Researcher: The target is a YopX domain-containing protein from Clostridia. Its site is mostly loops, with some strand and helix residues, and the binder is an antibody Fv.

Target: MNYRIWNKESKSWETKQTAIRSNGSLVLIQGSCQILEPGDYILQWSTGRMDITGLEVYEGDVIESHLGGHIFALNMVVKQGSYQAYCPVDKQYMDNVGFYVSAKGLPDMPLGPVEDYAKVIGNILENPELTEL

Starting Fv: VH: QVQLVQSGAEVKKPGASVKVSCKASGYTFDKYSDHWVRQAPGQGLEWIGYINVDIDKIYYNQKFKNRVTMTRDTSTSTAYMELSRLRSEDTAVYYCARVILKKSPDGGAKYIWGQGTTLTVSS VL: DIQMTQSPSSLSASVGDRVTITCKASQSVSFFIFDLLNWYQQKPGKAPKLLIYAASNLQSGVPSRFSGSGSGTDFTLTISPVQAEDFATYYCQQTGSKPWTFGAGTKLELK

Structure prediction before any mutation:
Amino acid sequence: MNYRIWNKESKSWETKQTAIRSNGSLVLIQGSCQILEPGDYILQWSTGRMDITGLEVYEGDVIESHLGGHIFALNMVVKQGSYQAYCPVDKQYMDNVGFYVSAKGLPDMPLGPVEDYAKVIGNILENPELTEL
Amino acid sequence: QVQLVQSGAEVKKPGASVKVSCKASGYTFDKYSDHWVRQAPGQGLEWIGYINVDIDKIYYNQKFKNRVTMTRDTSTSTAYMELSRLRSEDTAVYYCARVILKKSPDGGAKYIWGQGTTLTVSS
Amino acid sequence: DIQMTQSPSSLSASVGDRVTITCKASQSVSFFIFDLLNWYQQKPGKAPKLLIYAASNLQSGVPSRFSGSGSGTDFTLTISPVQAEDFATYYCQQTGSKPWTFGAGTKLELK
């Protein structure tokens, strides 16, 4: 499973080779082995899925929906964790764990077939303005 | 105002090809898709396919398997649909529709329709 | 392919009436909270005009007397109150699964 590392101080992606140890610590392995401080970096996991253009979808990506040939008005953010999603069969919200999408003013939704509807237009780290009103 | 102007009526024999054009006039947009829909005489609507120019993807209704080709010329803001190996059942009015893909306060997409192009296929 | 069944095929109404037109999909056209169904109006000799997208969203410039409802496989277009200019044929269209398919249409005739 791919991941990417954001350096909070430089406000840029880490390009050096890294690894995650069994205890969860993040290390640089290019050159001397160096443990990265947890508070200095943001780790974002890949969903393992591609968007409609073939671009890999990561946690923290901002996506534009092309569902049904339309662009729905609000940008959505890819998230990972616990969420509630509406089940139309049971007509109620149910607890789920995994990747999901969140948008302002809408219930959380399962990630779904991102290859069919999602266009990555940025991410919350490089493009925080994409989630503002 | 944006308008779509389609090429004129066509009369063709079975086995021929037709290429219908759809030219946008007025303000141009960078995010849109062009749809093609047809309507046989006295019948309902049938979706042929579309080009999403924002993501450069083309989707065809498989009913037309290898008989339809959609192209575009961005310099003239013109979309084309070519239908080959014509049959009498291809007799219909062919519409182009441009869906403007932008976020707006109302959350909707703007549809702009051409006037239609009548195709008659007869021996 | 998803089959779209509209009913009725035609109806007559007077100005001021409330009318409903139904559309049933052979399988769900929902994607989570989104119901991928459009409604169009078509007058004779004219191109279709989008009224409703995603089952319930009113297209810009369309009068509020038009409304859409439904989810999954069952959808309704409501016109209330009917006006003289609403004489037309109405089509539903699903955009949940390619090829995108239309209903056969419902002709609204004013008395």

Modeller: All structures and binding effects here are computed, and would need confirming by experiment. Numbering is sequential along each chain. H: and L: mark the heavy and light chains, and target residues have no prefix. Each candidate modifies the reference, the best design so far.

Researcher: H:Leu101 lies against His70 and Ile71, while H:Gly107 grazes Ile71. What does H:L101M + H:G107E do?

Modeller: Predicted binding is about the same, so the reference stands. The methionine keeps only Ile71, the glutamate finds no steady partner, and H:Lys103 loses Ile71, Ala73 and Asn75. Those contacts may be dispensable.

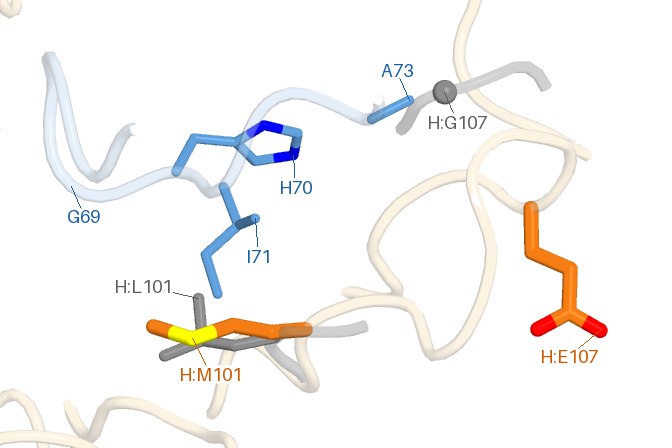
H:L101M + H:G107E near Gly69, His70, Ile71 and Ala73, with old side chains gray, new ones orange and target residues blue. The close-ups each come from a single predicted structure, whose polar contacts are dashed; only those that persist from model to model count as bonds in the text.

Researcher: L:Trp100 rests on Gly68. What about L:W100F?

Modeller: It is roughly level by the score and is not kept. The smaller ring only brushes Gly68; gains and losses elsewhere may cancel.

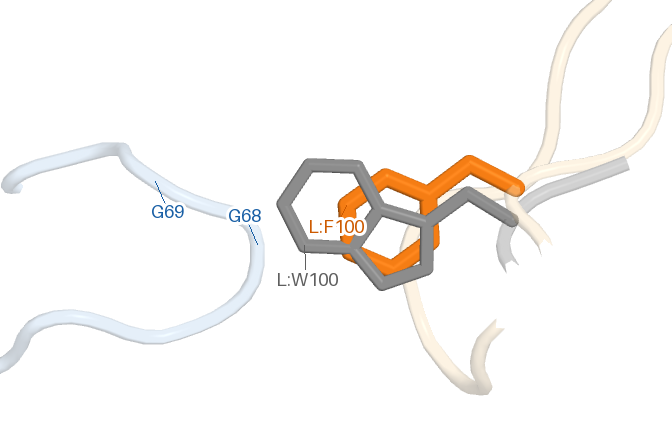
L:W100F beside Gly68 and Gly69.

Researcher: H:Asp54 forms a salt bridge with Lys119 but sits near the like-charged Glu64. H:Tyr111 presses on His70 and hydrogen-bonds to it. And H:D54F + H:Y111V?

Modeller: Predicted binding is far weaker, and no reliable pose emerges. Removing both polar interactions is a plausible cause, but the swaps cannot be separated.

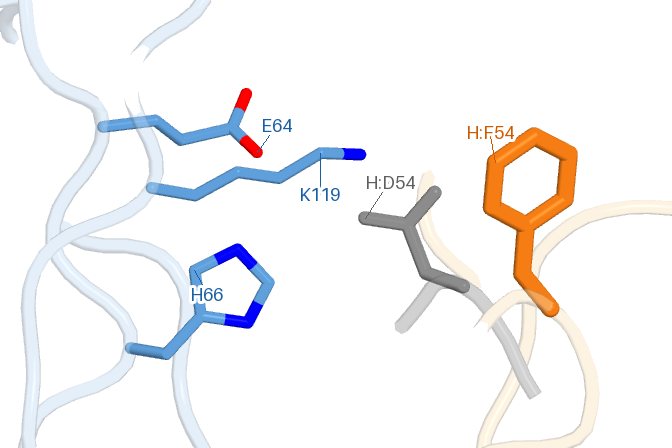
H:D54F overlaid on the reference pose, with Glu64, His66 and Lys119.

Researcher: H:L101P + H:A109E replaces the leucine on His70 and Ile71, and an alanine skimming His70. What happens?

Modeller: The modelled interaction holds about steady, so neither is retained. The proline keeps Ile71 and the glutamate hydrogen-bonds to His70, perhaps offsetting the loss of H:Lys103's salt bridge with Glu64.

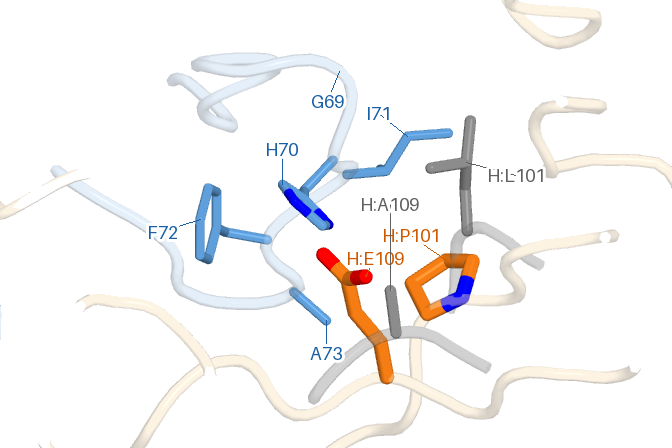
H:L101P + H:A109E along Gly69 to Ala73.

Researcher: H:Ile55 nestles against Ile52, Thr53 and Lys119. How does H:I55M + H:G107E fare, again replacing the glycine by Ile71?

Modeller: It is predicted to bind far worse, with no dependable placement. H:G107E is tolerated in the earlier pairing, so suspicion falls on the longer, more flexible methionine, though it is not isolated.

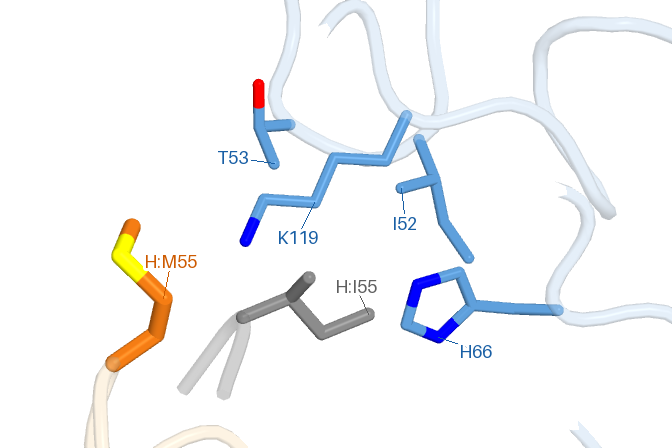
H:I55M overlaid on the reference pose, with Ile52, Thr53, His66 and Lys119.

Researcher: L:Phe31 touches Leu67, Gly112, Pro113 and Tyr117; L:Phe34 touches Leu67 and Phe72. What of L:F31E + L:F34I?

Modeller: It is inferior by the score, and its pose is uncertain. This largely nonpolar patch probably suits the rings better than a charge and a smaller side chain.

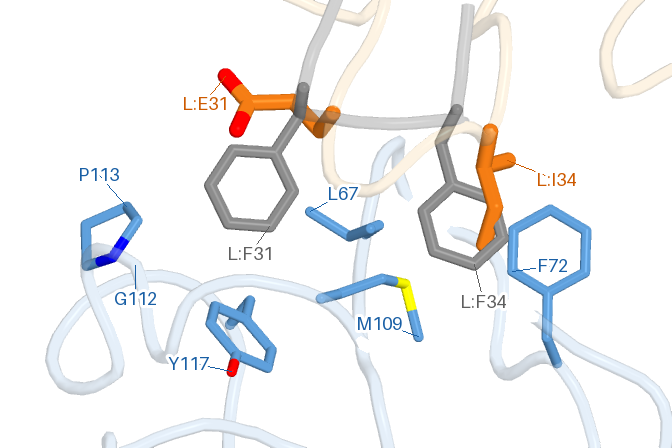
L:F31E + L:F34I near Leu67, Phe72, Pro113 and Tyr117.

Researcher: H:Asn52 hydrogen-bonds to His66, and H:Ala109 just reaches His70. What follows from H:N52H + H:A109H?

Modeller: Predicted binding is weaker, so the starting design remains the reference. H:His52 keeps the bond, while H:His109 meets His70 and Ile71 and bonds to the latter's backbone. These contacts don't explain the decline.

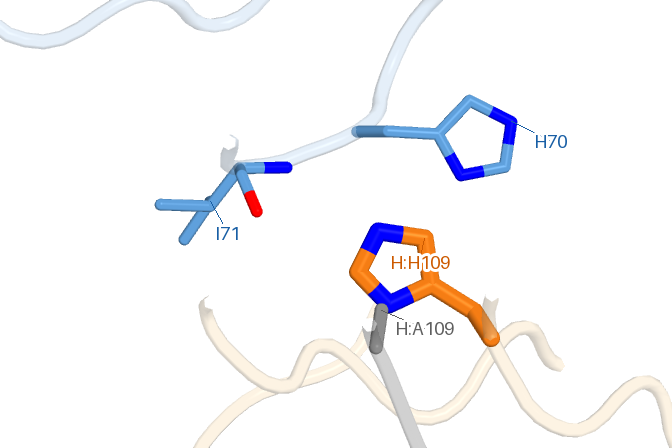
H:A109H beside His70 and Ile71.

Researcher: The framework residue L:Tyr53 leans on His70. And L:Y53L?

Modeller: The modelled interaction gets stronger, and this becomes the reference. Leucine leans on the same histidine, so the contacts leave the gain unexplained.

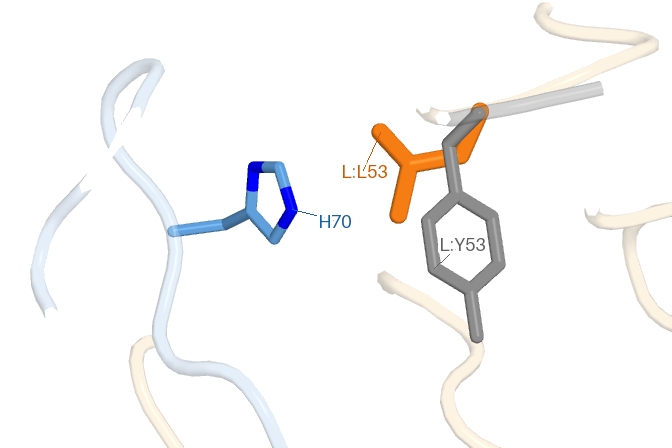
L:Y53L beside His70.

Researcher: In this reference H:Asn52 only grazes His66, and L:Pro99 has no steady target contact. What does H:N52Y + L:P99Q do?

Modeller: It is predicted to bind better, and both swaps carry forward. The tyrosine lies against His66, Gly69 and His70 and hydrogen-bonds to the backbone of Leu67, Gly69 and His70. H:Ser33 and H:Tyr50 also engage Gly69, though H:Asp54 loses its salt bridge. A fuller grip on this loop is the likely reason; the glutamine stays off the target but could contribute indirectly.

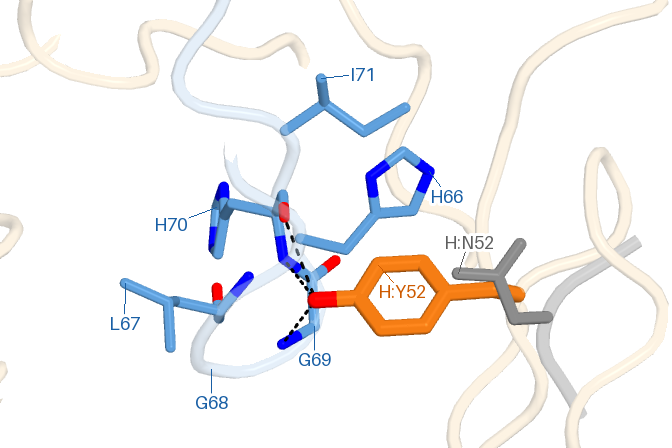
H:N52Y along His66 to Ile71.

Researcher: H:Y52T + H:P105W replaces that loop-gripping tyrosine and a proline brushing Phe72. How does it compare?

Modeller: The modelled interaction gets weaker. The tryptophan settles on Phe72, but threonine makes no lasting contact, probably being too short to span the loop.

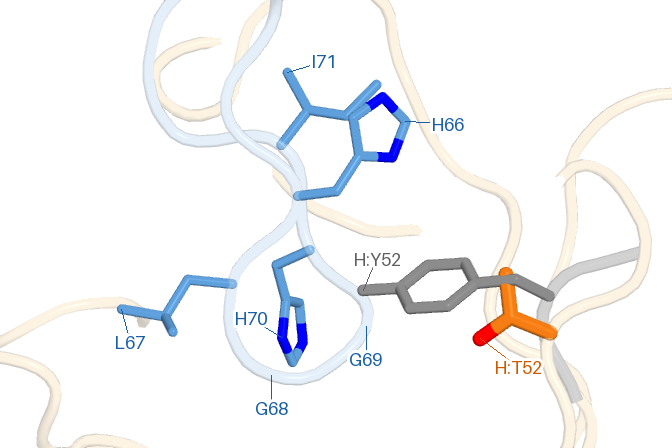
H:Y52T along His66 to Ile71.

Researcher: And H:Y52R + H:G107W, replacing the same tyrosine and a glycine whose backbone now bonds to His70?

Modeller: That candidate is inferior by the score. The tryptophan reaches Phe72, Leu74 and Leu106, but arginine holds only His66. In both pairings, added nonpolar contact seems not to replace the tyrosine's backbone bonds.

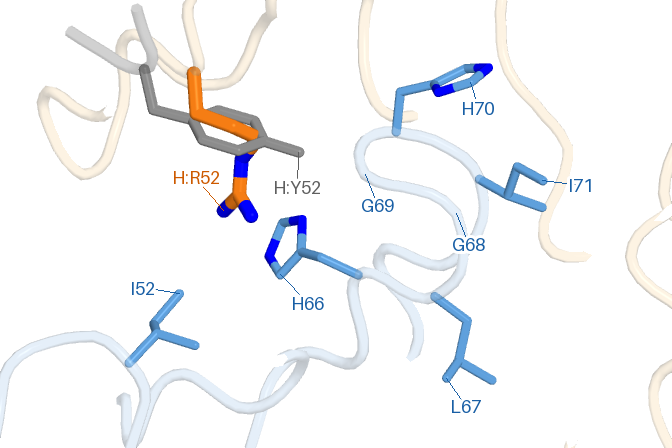
H:Y52R with Ile52 and His66 to Ile71.

Researcher: H:Ile55 now touches His66 as well as Ile52, Thr53 and Lys119. What about H:I55Q alone?

Modeller: Predicted binding is far weaker. Glutamine finds no stable contact, and H:Tyr52 loses part of its hold. Taken with the methionine candidate, this suggests the spot needs a compact, branched shape as well as nonpolar character.

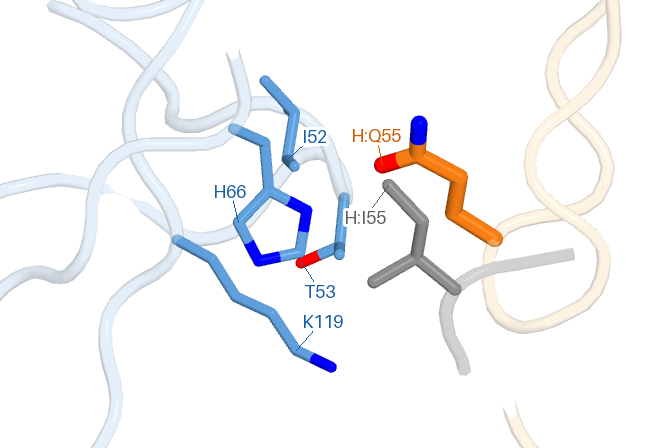
H:I55Q with Ile52, Thr53, His66 and Lys119.

Researcher: L:Phe32 currently sits against Met109 and Tyr117. What comes of L:F32L?

Modeller: It is superior by the score and becomes the reference. Leucine keeps both partners, and neighboring L:Ile33 gains Pro107. The smaller side chain may let CDR-L1 settle more comfortably.

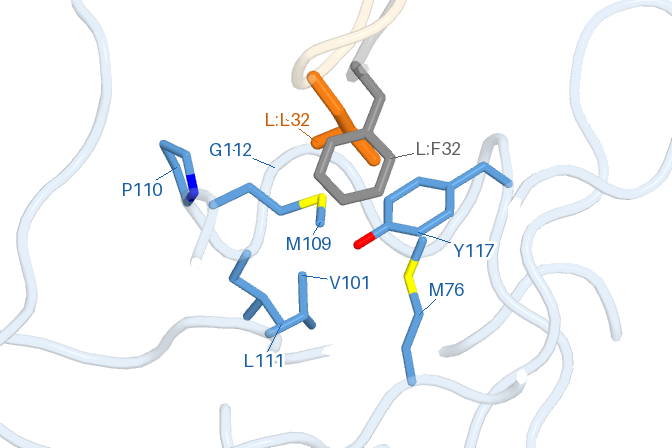
L:F32L near Met109, Pro110, Leu111 and Tyr117.

Researcher: H:Leu101 still contacts His70 and Ile71, and H:Lys102 scarcely reaches Ile71. And H:L101K + H:K102Q?

Modeller: Predicted binding is stronger, and both are kept. H:Lys101 retains Ile71 and forms a salt bridge with Glu64. H:Gln102 pairs backbone to backbone with Ile71, lies against Phe72 and Ala73, and hydrogen-bonds to Ala73's backbone. H:Pro105 also gains Leu74. Charge pairing and backbone bonding may both help, but neither swap can take sole credit.

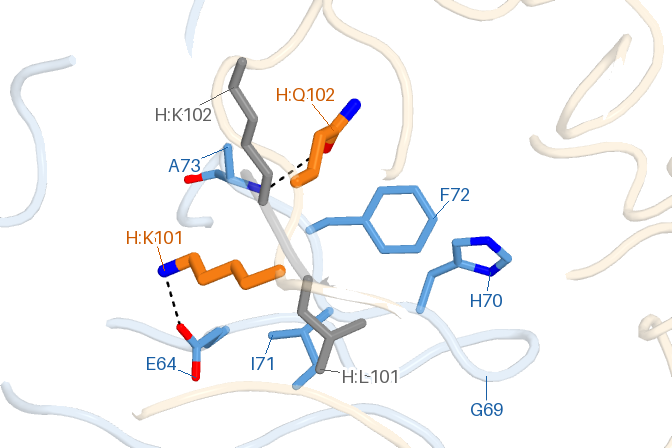
H:L101K + H:K102Q with Glu64 and Gly69 to Ala73.

Researcher: Which design is best overall?

Modeller: The one carrying H:N52Y + H:L101K + H:K102Q + L:F32L + L:Y53L + L:P99Q. It is predicted to bind far better than the start, with a confidently modelled interface.

Final Fv: VH: QVQLVQSGAEVKKPGASVKVSCKASGYTFDKYSDHWVRQAPGQGLEWIGYIYVDIDKIYYNQKFKNRVTMTRDTSTSTAYMELSRLRSEDTAVYYCARVIKQKSPDGGAKYIWGQGTTLTVSS VL: DIQMTQSPSSLSASVGDRVTITCKASQSVSFLIFDLLNWYQQKPGKAPKLLILAASNLQSGVPSRFSGSGSGTDFTLTISPVQAEDFATYYCQQTGSKQWTFGAGTKLELK

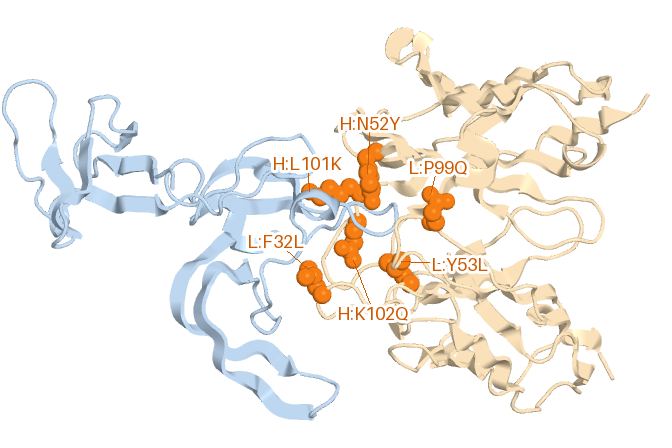
The whole final complex, with the target pale blue, the binder pale orange and side chains that differ from the start as orange spheres.

Researcher: So what does this target want from a binder?

Modeller: The predictions favor gripping the loop from His66 to Ala73 through its backbone as well as its side chains. That points to tyrosine at H:52 and glutamine at H:102, with lysine at H:101 facing Glu64, although each comes from a paired swap. Single swaps support isoleucine at H:55 and leucine at L:32 and L:53. The favored design also keeps H:Tyr111 on His70, H:Asp54 on His66, and L:Phe31 and L:Phe34 on the nonpolar patch around Leu67.

The predictions argue against glutamine, and probably methionine, at H:55. More tentatively, they disfavor histidine, threonine or arginine at H:52, an acid in place of L:Phe31, and removing the polar groups at H:54 and H:111 together. Extra contacts alone do not ensure stronger predicted binding.